Student: The target is 3-oxoacyl-[acyl-carrier-protein] reductase: MTQPADIERVIDGAATSFGGIDILINNVGGSRGGQTWDTSDDDWNLALDLNLFAAIRASRQAIPIMHQRGGGRIINISSIYGREAGGPMTYNVVKAGMNSWSKSLAKQLAPDGILVNVVAPGSILFPGGSWERRQQDNPEFIANFVRTEMPLGRFGHPEEVAAMVVFLASQRGSLMTGACINVDGCQSRSNI

The starting nanobody, numbered sequentially along its chain, is: QVQLQESGGGLVQPGGSLRLSCAASGFTFSSYNMGWFRQAPGKEREFVAASIRLLGIANYADSVKGRFTISTDNAKNTVYLQMNSLNSGDTAVYYCAATGPNIILSGSSGFVLYWGQGTQVTVSS

Predicted starting complex, target first:
Amino acid sequence: MTQPADIERVIDGAATSFGGIDILINNVGGSRGGQTWDTSDDDWNLALDLNLFAAIRASRQAIPIMHQRGGGRIINISSIYGREAGGPMTYNVVKAGMNSWSKSLAKQLAPDGILVNVVAPGSILFPGGSWERRQQDNPEFIANFVRTEMPLGRFGHPEEVAAMVVFLASQRGSLMTGACINVDGCQSRSNI
Amino acid sequence: QVQLQESGGGLVQPGGSLRLSCAASGFTFSSYNMGWFRQAPGKEREFVAASIRLLGIANYADSVKGRFTISTDNAKNTVYLQMNSLNSGDTAVYYCAATGPNIILSGSSGFVLYWGQGTQVTVSS
Repeated sequence: MTQPADIERVIDGAATSFGGIDILINNVGGSRGGQTWDTSDDDWNLALDLNLFAAIRASRQAIPIMHQRGGGRIINISSIYGREAGGPMTYNVVKAGMNSWSKSLAKQLAPDGILVNVVAPGSILFPGGSWERRQQDNPEFIANFVRTEMPLGRFGHPEEVAAMVVFLASQRGSLMTGACINVDGCQSRSNI
Repeated sequence: QVQLQESGGGLVQPGGSLRLSCAASGFTFSSYNMGWFRQAPGKEREFVAASIRLLGIANYADSVKGRFTISTDNAKNTVYLQMNSLNSGDTAVYYCAATGPNIILSGSSGFVLYWGQGTQVTVSS
């Protein structure tokens, strides 16, 4: 079946230059299994492997190349739910682990000119995403969710997250390392 | 088997234009970031441009920004490089490149998973 994403548009993206800096973006994730105290080891292992260890492995492969070039950028896409409860328990754990691992990595790699930062999105609406499906399935629940949980009165858009990623990847982000930056329209209740 | 096949190279006068094409097969084109590198005689292969699907942007080397435009056509599994205002410094073999969705092709050729054969671009009066 042909989906809208299978129909190509010739699109020239916004032009940018990163000045030759090597950049890794770990945008891994999705919920896998386990919401409850009795979540199986297999579900835990799958969530950790697909989300956290995938980022760790990609970073391990990229770092030697960045060392050879005298610098680089690693940007890890986490979630506001890495700092507070919300969503599936396994998701909270893997995103919290990503935040912690990212800070430790940033401290180790700073002398090498490799900057490591975390972008923590809130609820983002995009085609084919879980929020789009939930909005289709139960629009009044979602309207109420937006009214009560989203201080800006709307979901975020992927472009708003991408804007922060582009900034962190660029030379303009040169003093930022070890940061975990919410892009969530103040959805998060956590002060940290 | 993965194949990247460039076309559209040739001889052009300074100030002229060329459009390179790279037809891809053997992988899910929409799952990869596509880009272009070039190599002048006696020099290292250098980054030129990349389409970054995750961010919806195009990344360019400083030396070509504003003159070159990268684009993709997922229906044809093809990436293009429109090269305008060419000068002698653009003379090189141009290589199509593919990498995974998490890598921004920006500088190092070490992140490239698949290379094309290359197509020669020569800018001379």

Tutor: Every structure here, and every verdict on whether binding rises, falls or holds, is computed rather than measured.

Student: In the first trial, is L55M/S108G in the binder predicted to be beneficial?

Tutor: No, it is strongly detrimental. The binder's CDR2 residue L55 originally nestles against target I25, A162 and V165, while the backbone of S108 in CDR3 hydrogen-bonds to target D22. The variant has no reliable placement, so neither substitution can be singled out.

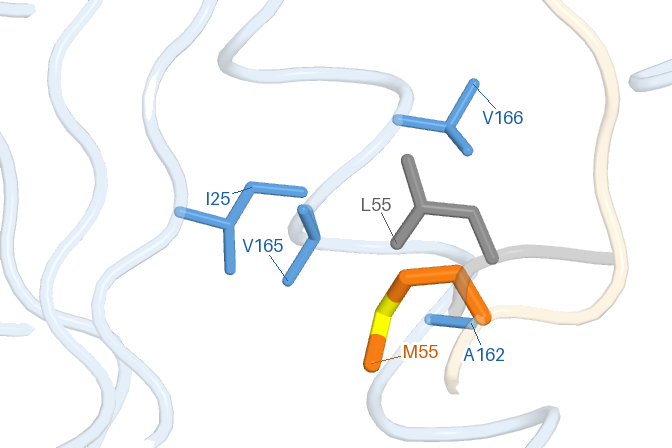
L55M beside target I25, A162, V165 and V166, with the old side chain gray, the new one orange and target residues blue. These views use one predicted model apiece and draw its polar contacts as dashes; the description keeps to bonds found in a majority of the models.

Student: Is complex formation predicted to be favoured or disfavoured by L54I/G107I?

Tutor: Heavily disfavoured. Binder position 54 keeps target N27 but loses I25. I107 rests against target G20 and R69, which glycine only grazed, and its backbone bonds to D22. However, the binder shifts and its Y60 loses a backbone bond to target T16, so the additions may cost more than they bring.

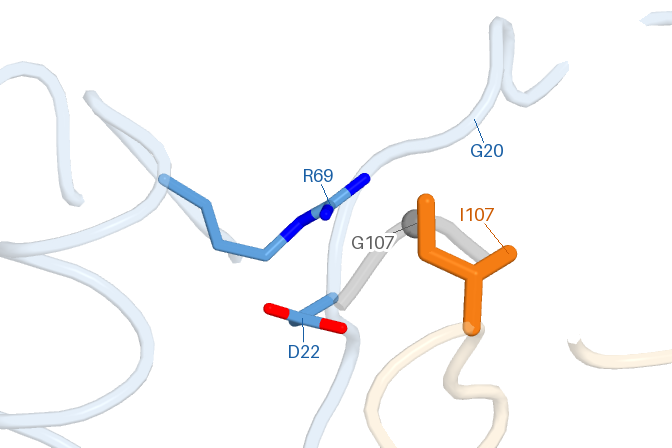
G107I with target G20, D22 and R69.

Student: Is predicted binding preserved, improved or reduced following N102Q/L105A/S109G?

Tutor: Reduced. In CDR3, Q102 keeps the backbone bond to target I25 and reaches N26, A105 newly bonds to target I23, and position 109 still has no lasting contact. But the binder moves, and its A58 and Y60 lose their backbone bonds to target T16, which may outweigh those gains.

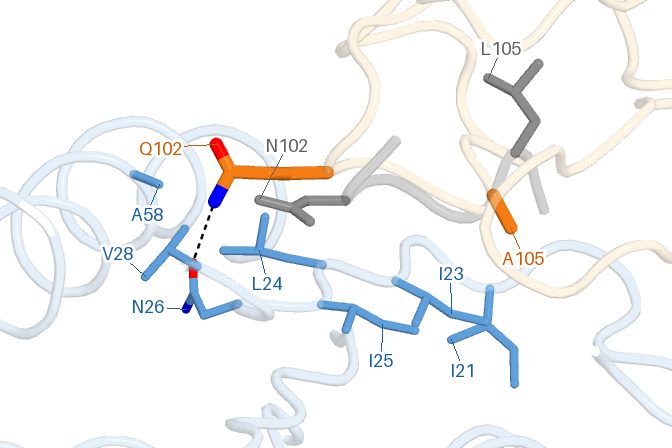
N102Q and L105A near target I23, L24, I25 and N26.

Student: Does I104Y/G110Q/F111Y weaken the modelled interaction?

Tutor: Yes, greatly. Binder I104 lies against target F18, I23 and I25 and pairs with the I23 backbone, whereas tyrosine contacts only L24. Q110 meets target I65 and Y111 adds a hydrogen bond to D22, but the binder shifts and CDR2 loses contacts with target T16 and F18. Tyrosine may be too bulky at 104.

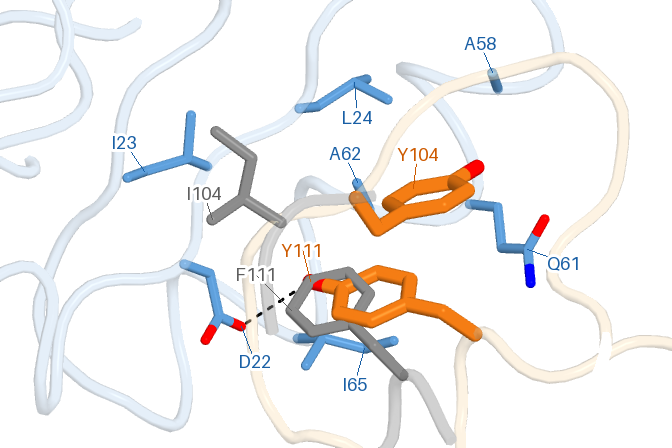
F111Y and I104Y near target D22, I23, L24, A62 and I65.

Student: Summarise the predicted binding consequence of P101I/S106G.

Tutor: Enhanced binding, making this the running best. Binder position 101 has no lasting contact before or after. S106 bonded to the backbone of target I21; now the backbones of G106 and G107 bond to target D22, although some CDR2 hydrogen bonds disappear. Removing proline and adding glycine may let CDR3 settle better, but their contributions cannot be separated.

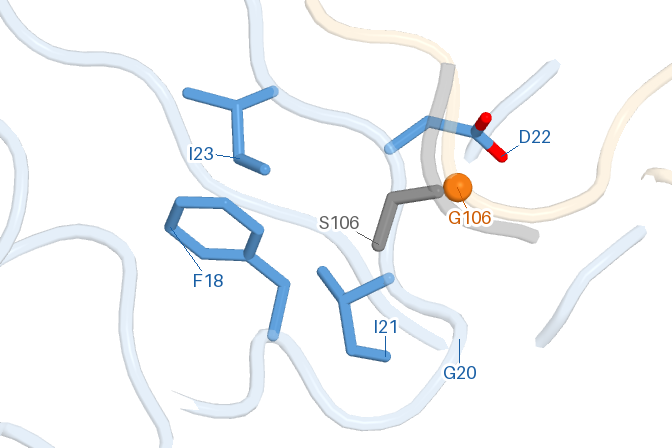
S106G with target F18, G20, I21, D22 and I23.

Student: True or false: with N102Q/S109G, the binder is predicted to bind less well than the running best.

Tutor: False; it binds about as well, and the running best stays. The longer Q102 adds hydrogen bonds to target N26 and the I25 backbone, while G109 remains uninvolved. Binder A58 and N59 regain bonds to the target, but L54 loses target I25. Gains and losses appear to cancel.

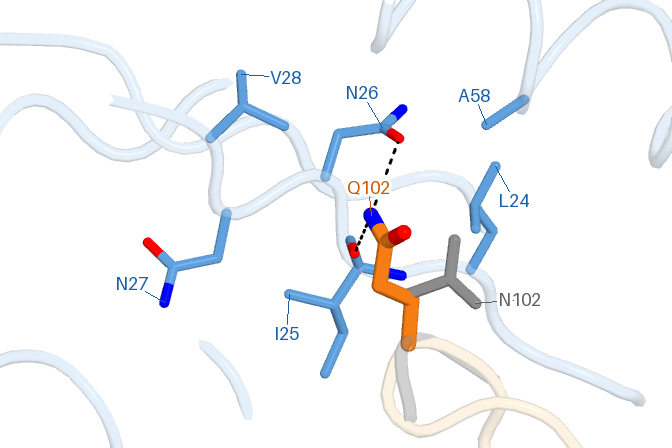
N102Q near target L24, I25 and N26.

Student: Can I104V/F111Y be expected to benefit engagement of the target?

Tutor: No, it is detrimental. Binder V104 retains target I23 and I25 and adds F18. Y111 bonds to target D22 but loses M66, and the framework loses bonds to target E8 and R9. A hydroxyl may suit the largely nonpolar helix face poorly, though valine could also contribute.

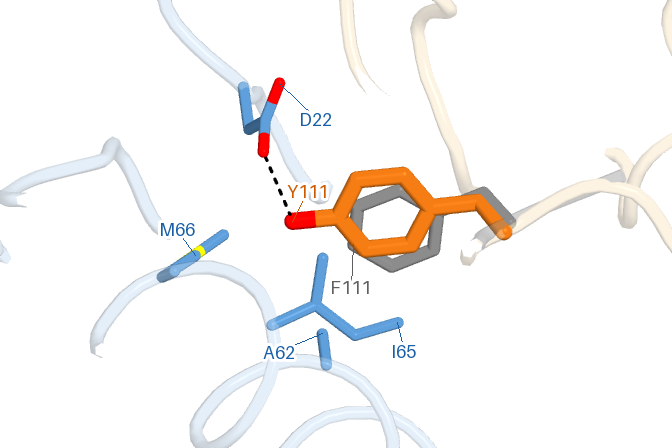
F111Y with target D22, A62, I65 and M66.

Student: Do the predictions favour or disfavour complex formation with I57L/I101R/G110P?

Tutor: They strongly disfavour it. In CDR2, L57 keeps target F18 and adds V166. R101 finds no steady partner, and P110 leans on target I65. The binder shifts and its R19 loses a salt bridge to target E8. Proline may constrain CDR3 awkwardly, but it is not tested alone.

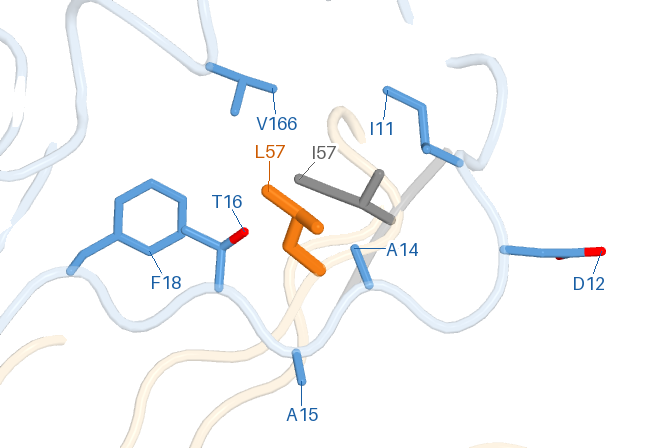
I57L near target A14, T16, F18 and V166.

Student: Following I52V/N102Q/L113S, is modelled binding preserved, improved or reduced?

Tutor: Improved, and this becomes the running best. Binder Q102 again bonds to target I25 and N26, and CDR2 regains bonds to target T16 and F18 as the binder repositions. Positions 52 and 113 have no lasting contacts before or after. Since N102Q with S109G was neutral, these two may help indirectly, perhaps by reshaping the loops.

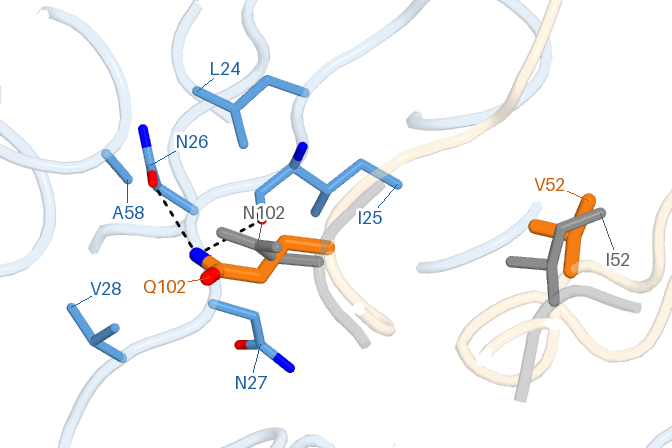
N102Q and I52V, with target L24, I25 and N26.

Student: Is G106P/G110A predicted to weaken the interaction?

Tutor: Yes, severely, and no dependable arrangement emerges. Binder G106 had a backbone bond to target D22, and G110 only brushed target I65. Proline lacks a backbone NH and restricts bending, which could disrupt the loop, though alanine may share the blame.

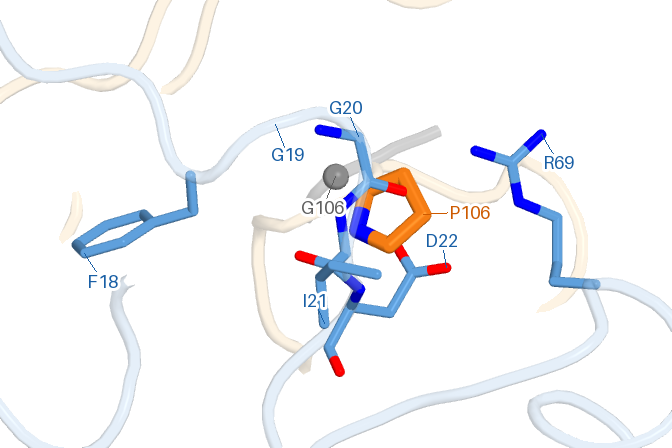
G106P laid onto the earlier design's pose, near target G20, I21 and D22.

Student: What is the predicted consequence of L54F/G106Y?

Tutor: Much reduced binding. Binder F54 extends beyond target I25 to N27, I77 and V165, while Y106 adds target G20 and I21 and keeps its D22 bond. Yet binder I104, S108 and F111 lose their side-by-side fit with target F18, R69 and D22, respectively. The new rings may crowd out better contacts.

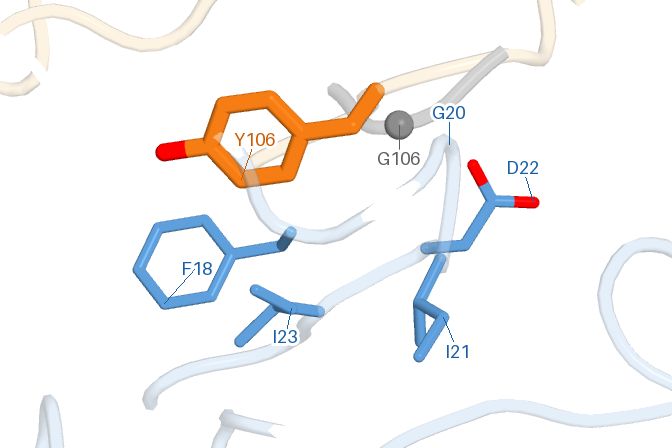
G106Y with target F18, G20, I21, D22 and I23.

Student: True or false: L55F/G56A/F111E is expected to bind less well than the running best.

Tutor: True, far less well, and its position on the target is uncertain. Binder G56 had no steady contact, but L55 and F111 both occupied hydrophobic patches. Phenylalanine may overfill the first, while glutamate would bring negative charge beside target D22 and the nonpolar A62, I65 and M66.

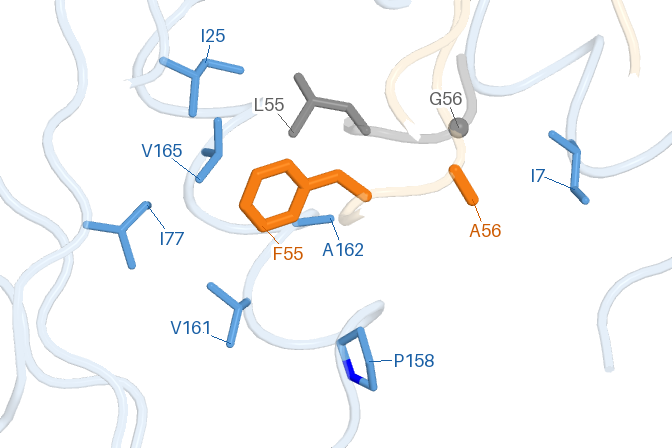
L55F and G56A near target I25, A162 and V165.

Student: Is S30K/A58N/G106Q beneficial in the predictions?

Tutor: No, it is highly detrimental. Position 30 in CDR1 stays out of contact, and Q106 adds contacts around target F18 and G20. But binder A58 paired with the backbones of target A14 and T16, whereas N58 merely skims E8, and its neighbours lose contacts too. Disrupted CDR2 pairing is a plausible cause.

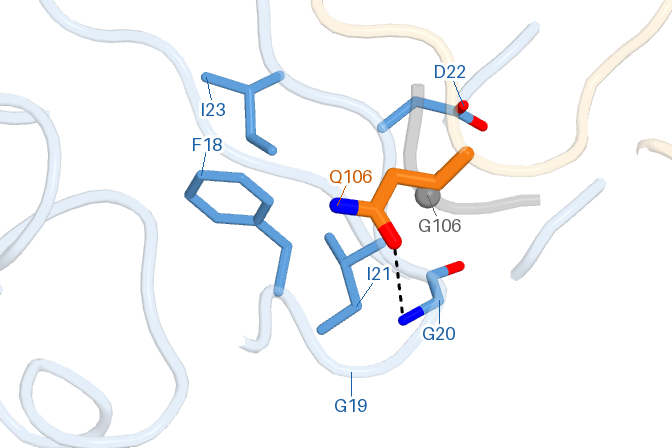
G106Q near target F18, G20, I21 and D22.

Student: Is the modelled complex favoured or disfavoured by Q102N/G106S/G110A?

Tutor: Disfavoured. The shorter binder N102 keeps its backbone bond to target I25 but loses L24 and N26. S106 bonds to target G20 and I21, and both it and G107 give up their D22 bonds. A110 meets target I65, apparently without making up for these losses.

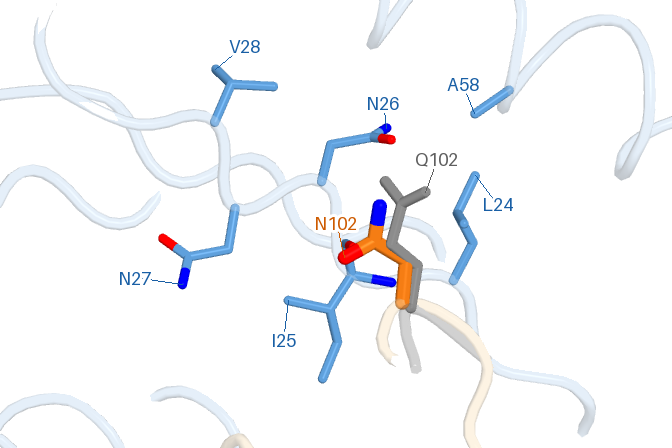
Q102N with target L24, I25 and N26.

Student: Does Q102N/G110A/F111L preserve, improve or reduce predicted binding?

Tutor: It reduces it sharply. Binder N102 and A110 behave as before, while L111 keeps target D22, A62 and I65 but no longer reaches M66. With F111L in place of G106S the drop is larger, suggesting that the phenyl ring covers this helix better than leucine.

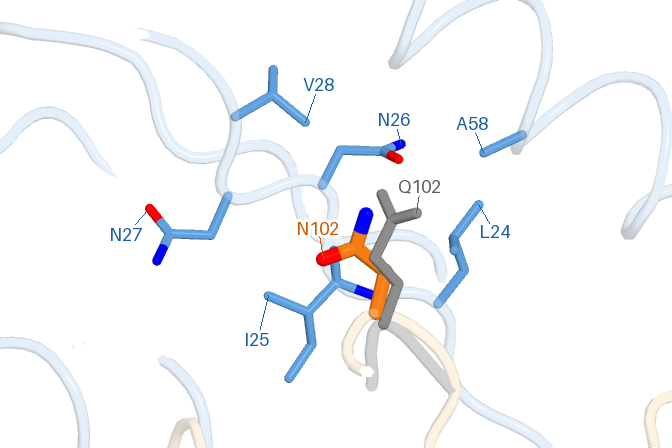
Q102N near target L24, I25, N26 and N27.

Student: Should we expect G56V/Q102I/G107L to weaken the interaction?

Tutor: Yes, drastically, with no trustworthy docking. Isoleucine cannot make binder Q102's side-chain hydrogen bonds to target I25 and N26. Replacing G107, whose backbone bonded to target D22, and the non-contacting G56 may also strain both loops. The individual effects are unresolved.

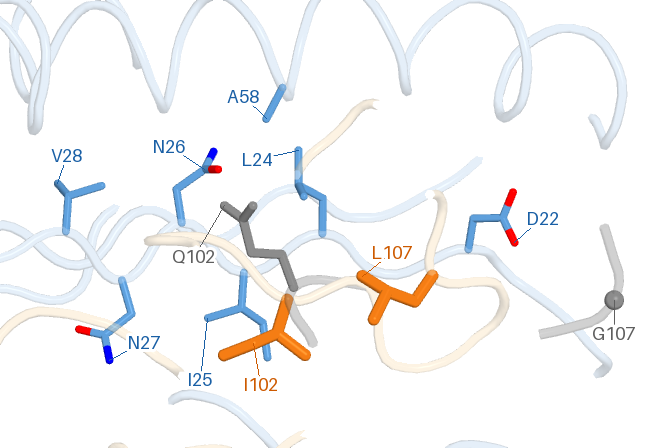
Q102I and G107L near target D22, L24, I25 and N26.

Student: Summarise the computed effect of G100N/I104V/G106R.

Tutor: Greatly reduced binding, again without a credible placement. Binder G100 had no steady contact, I104 sat against target F18, I23 and I25, and G106 bonded to target D22. Valine kept those hydrophobic contacts earlier, so the glycine replacements are suspects, though neither is isolated.

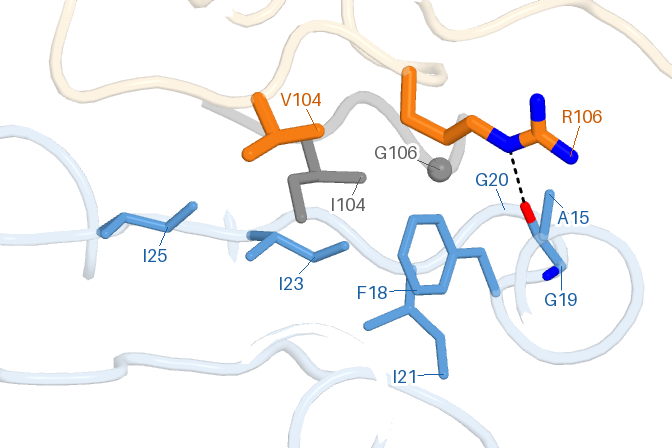
I104V and G106R near target F18, G20, I21, I23 and I25.

Student: True or false: with L55E/S108N, predicted binding falls below that of the running best.

Tutor: True, far below. Binder N108 adds hydrogen bonds to target D22, I65 and R69, but E55 abandons target I25, A162 and V165. The binder shifts, and its L54 and I57 also lose contacts. A carboxylate probably suits that greasy patch too poorly for the new bonds to compensate.

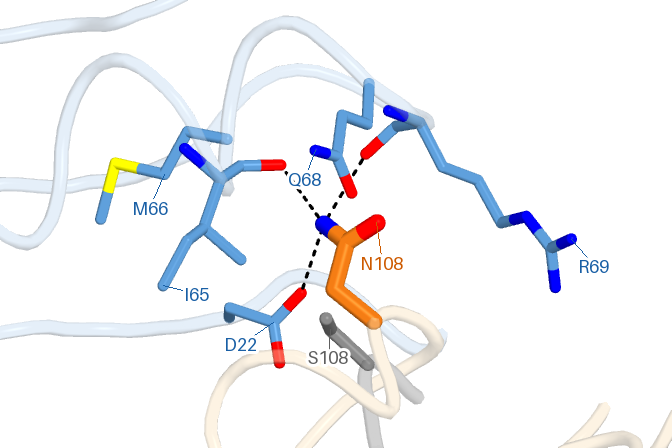
S108N with target D22, I65, M66, Q68 and R69.

Student: Which design is best overall?

Tutor: The one carrying I52V/P101I/N102Q/S106G/L113S, predicted to bind far better than the start, with a confidently modelled interface: QVQLQESGGGLVQPGGSLRLSCAASGFTFSSYNMGWFRQAPGKEREFVAASVRLLGIANYADSVKGRFTISTDNAKNTVYLQMNSLNSGDTAVYYCAATGIQIILGGSSGFVSYWGQGTQVTVSS

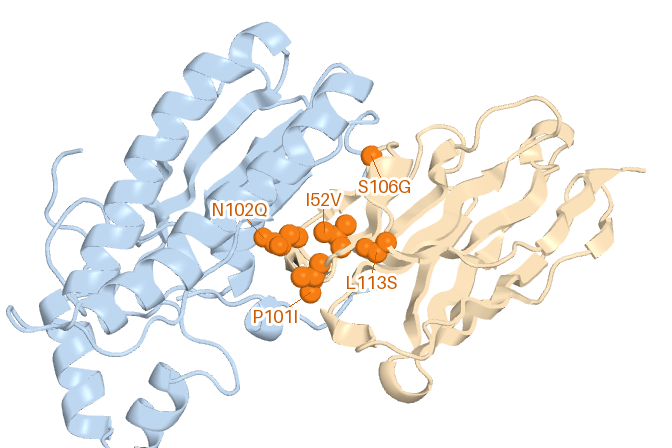
The final complex, with the target pale blue, the binder pale orange and side chains that differ from the start as orange spheres.

Student: What does this target want from a binder?

Tutor: The predictions favour backbone pairing supported by well-fitted hydrophobic side chains. Binder positions 102 and 104 pair with the target strand at I25 and I23, while A58, N59 and Y60 bond along the target loop from A14 to F18. Glutamine at 102 also reaches target N26, though it is not shown to help alone.

Around these bonds, the predictions favour leucines at 54 and 55 against target I25, with L55 also covering A162 and V165, isoleucines at 57 and 104 against target F18, and phenylalanine at 111 against target A62, I65 and M66. Small residues at 106 to 108 present their backbones to target D22.

They argue against charges in the hydrophobic patches, bulk at 106 or 107, replacing G110, and extra contacts that cost existing backbone bonds. Since substitutions always come in groups here, these preferences remain inferences.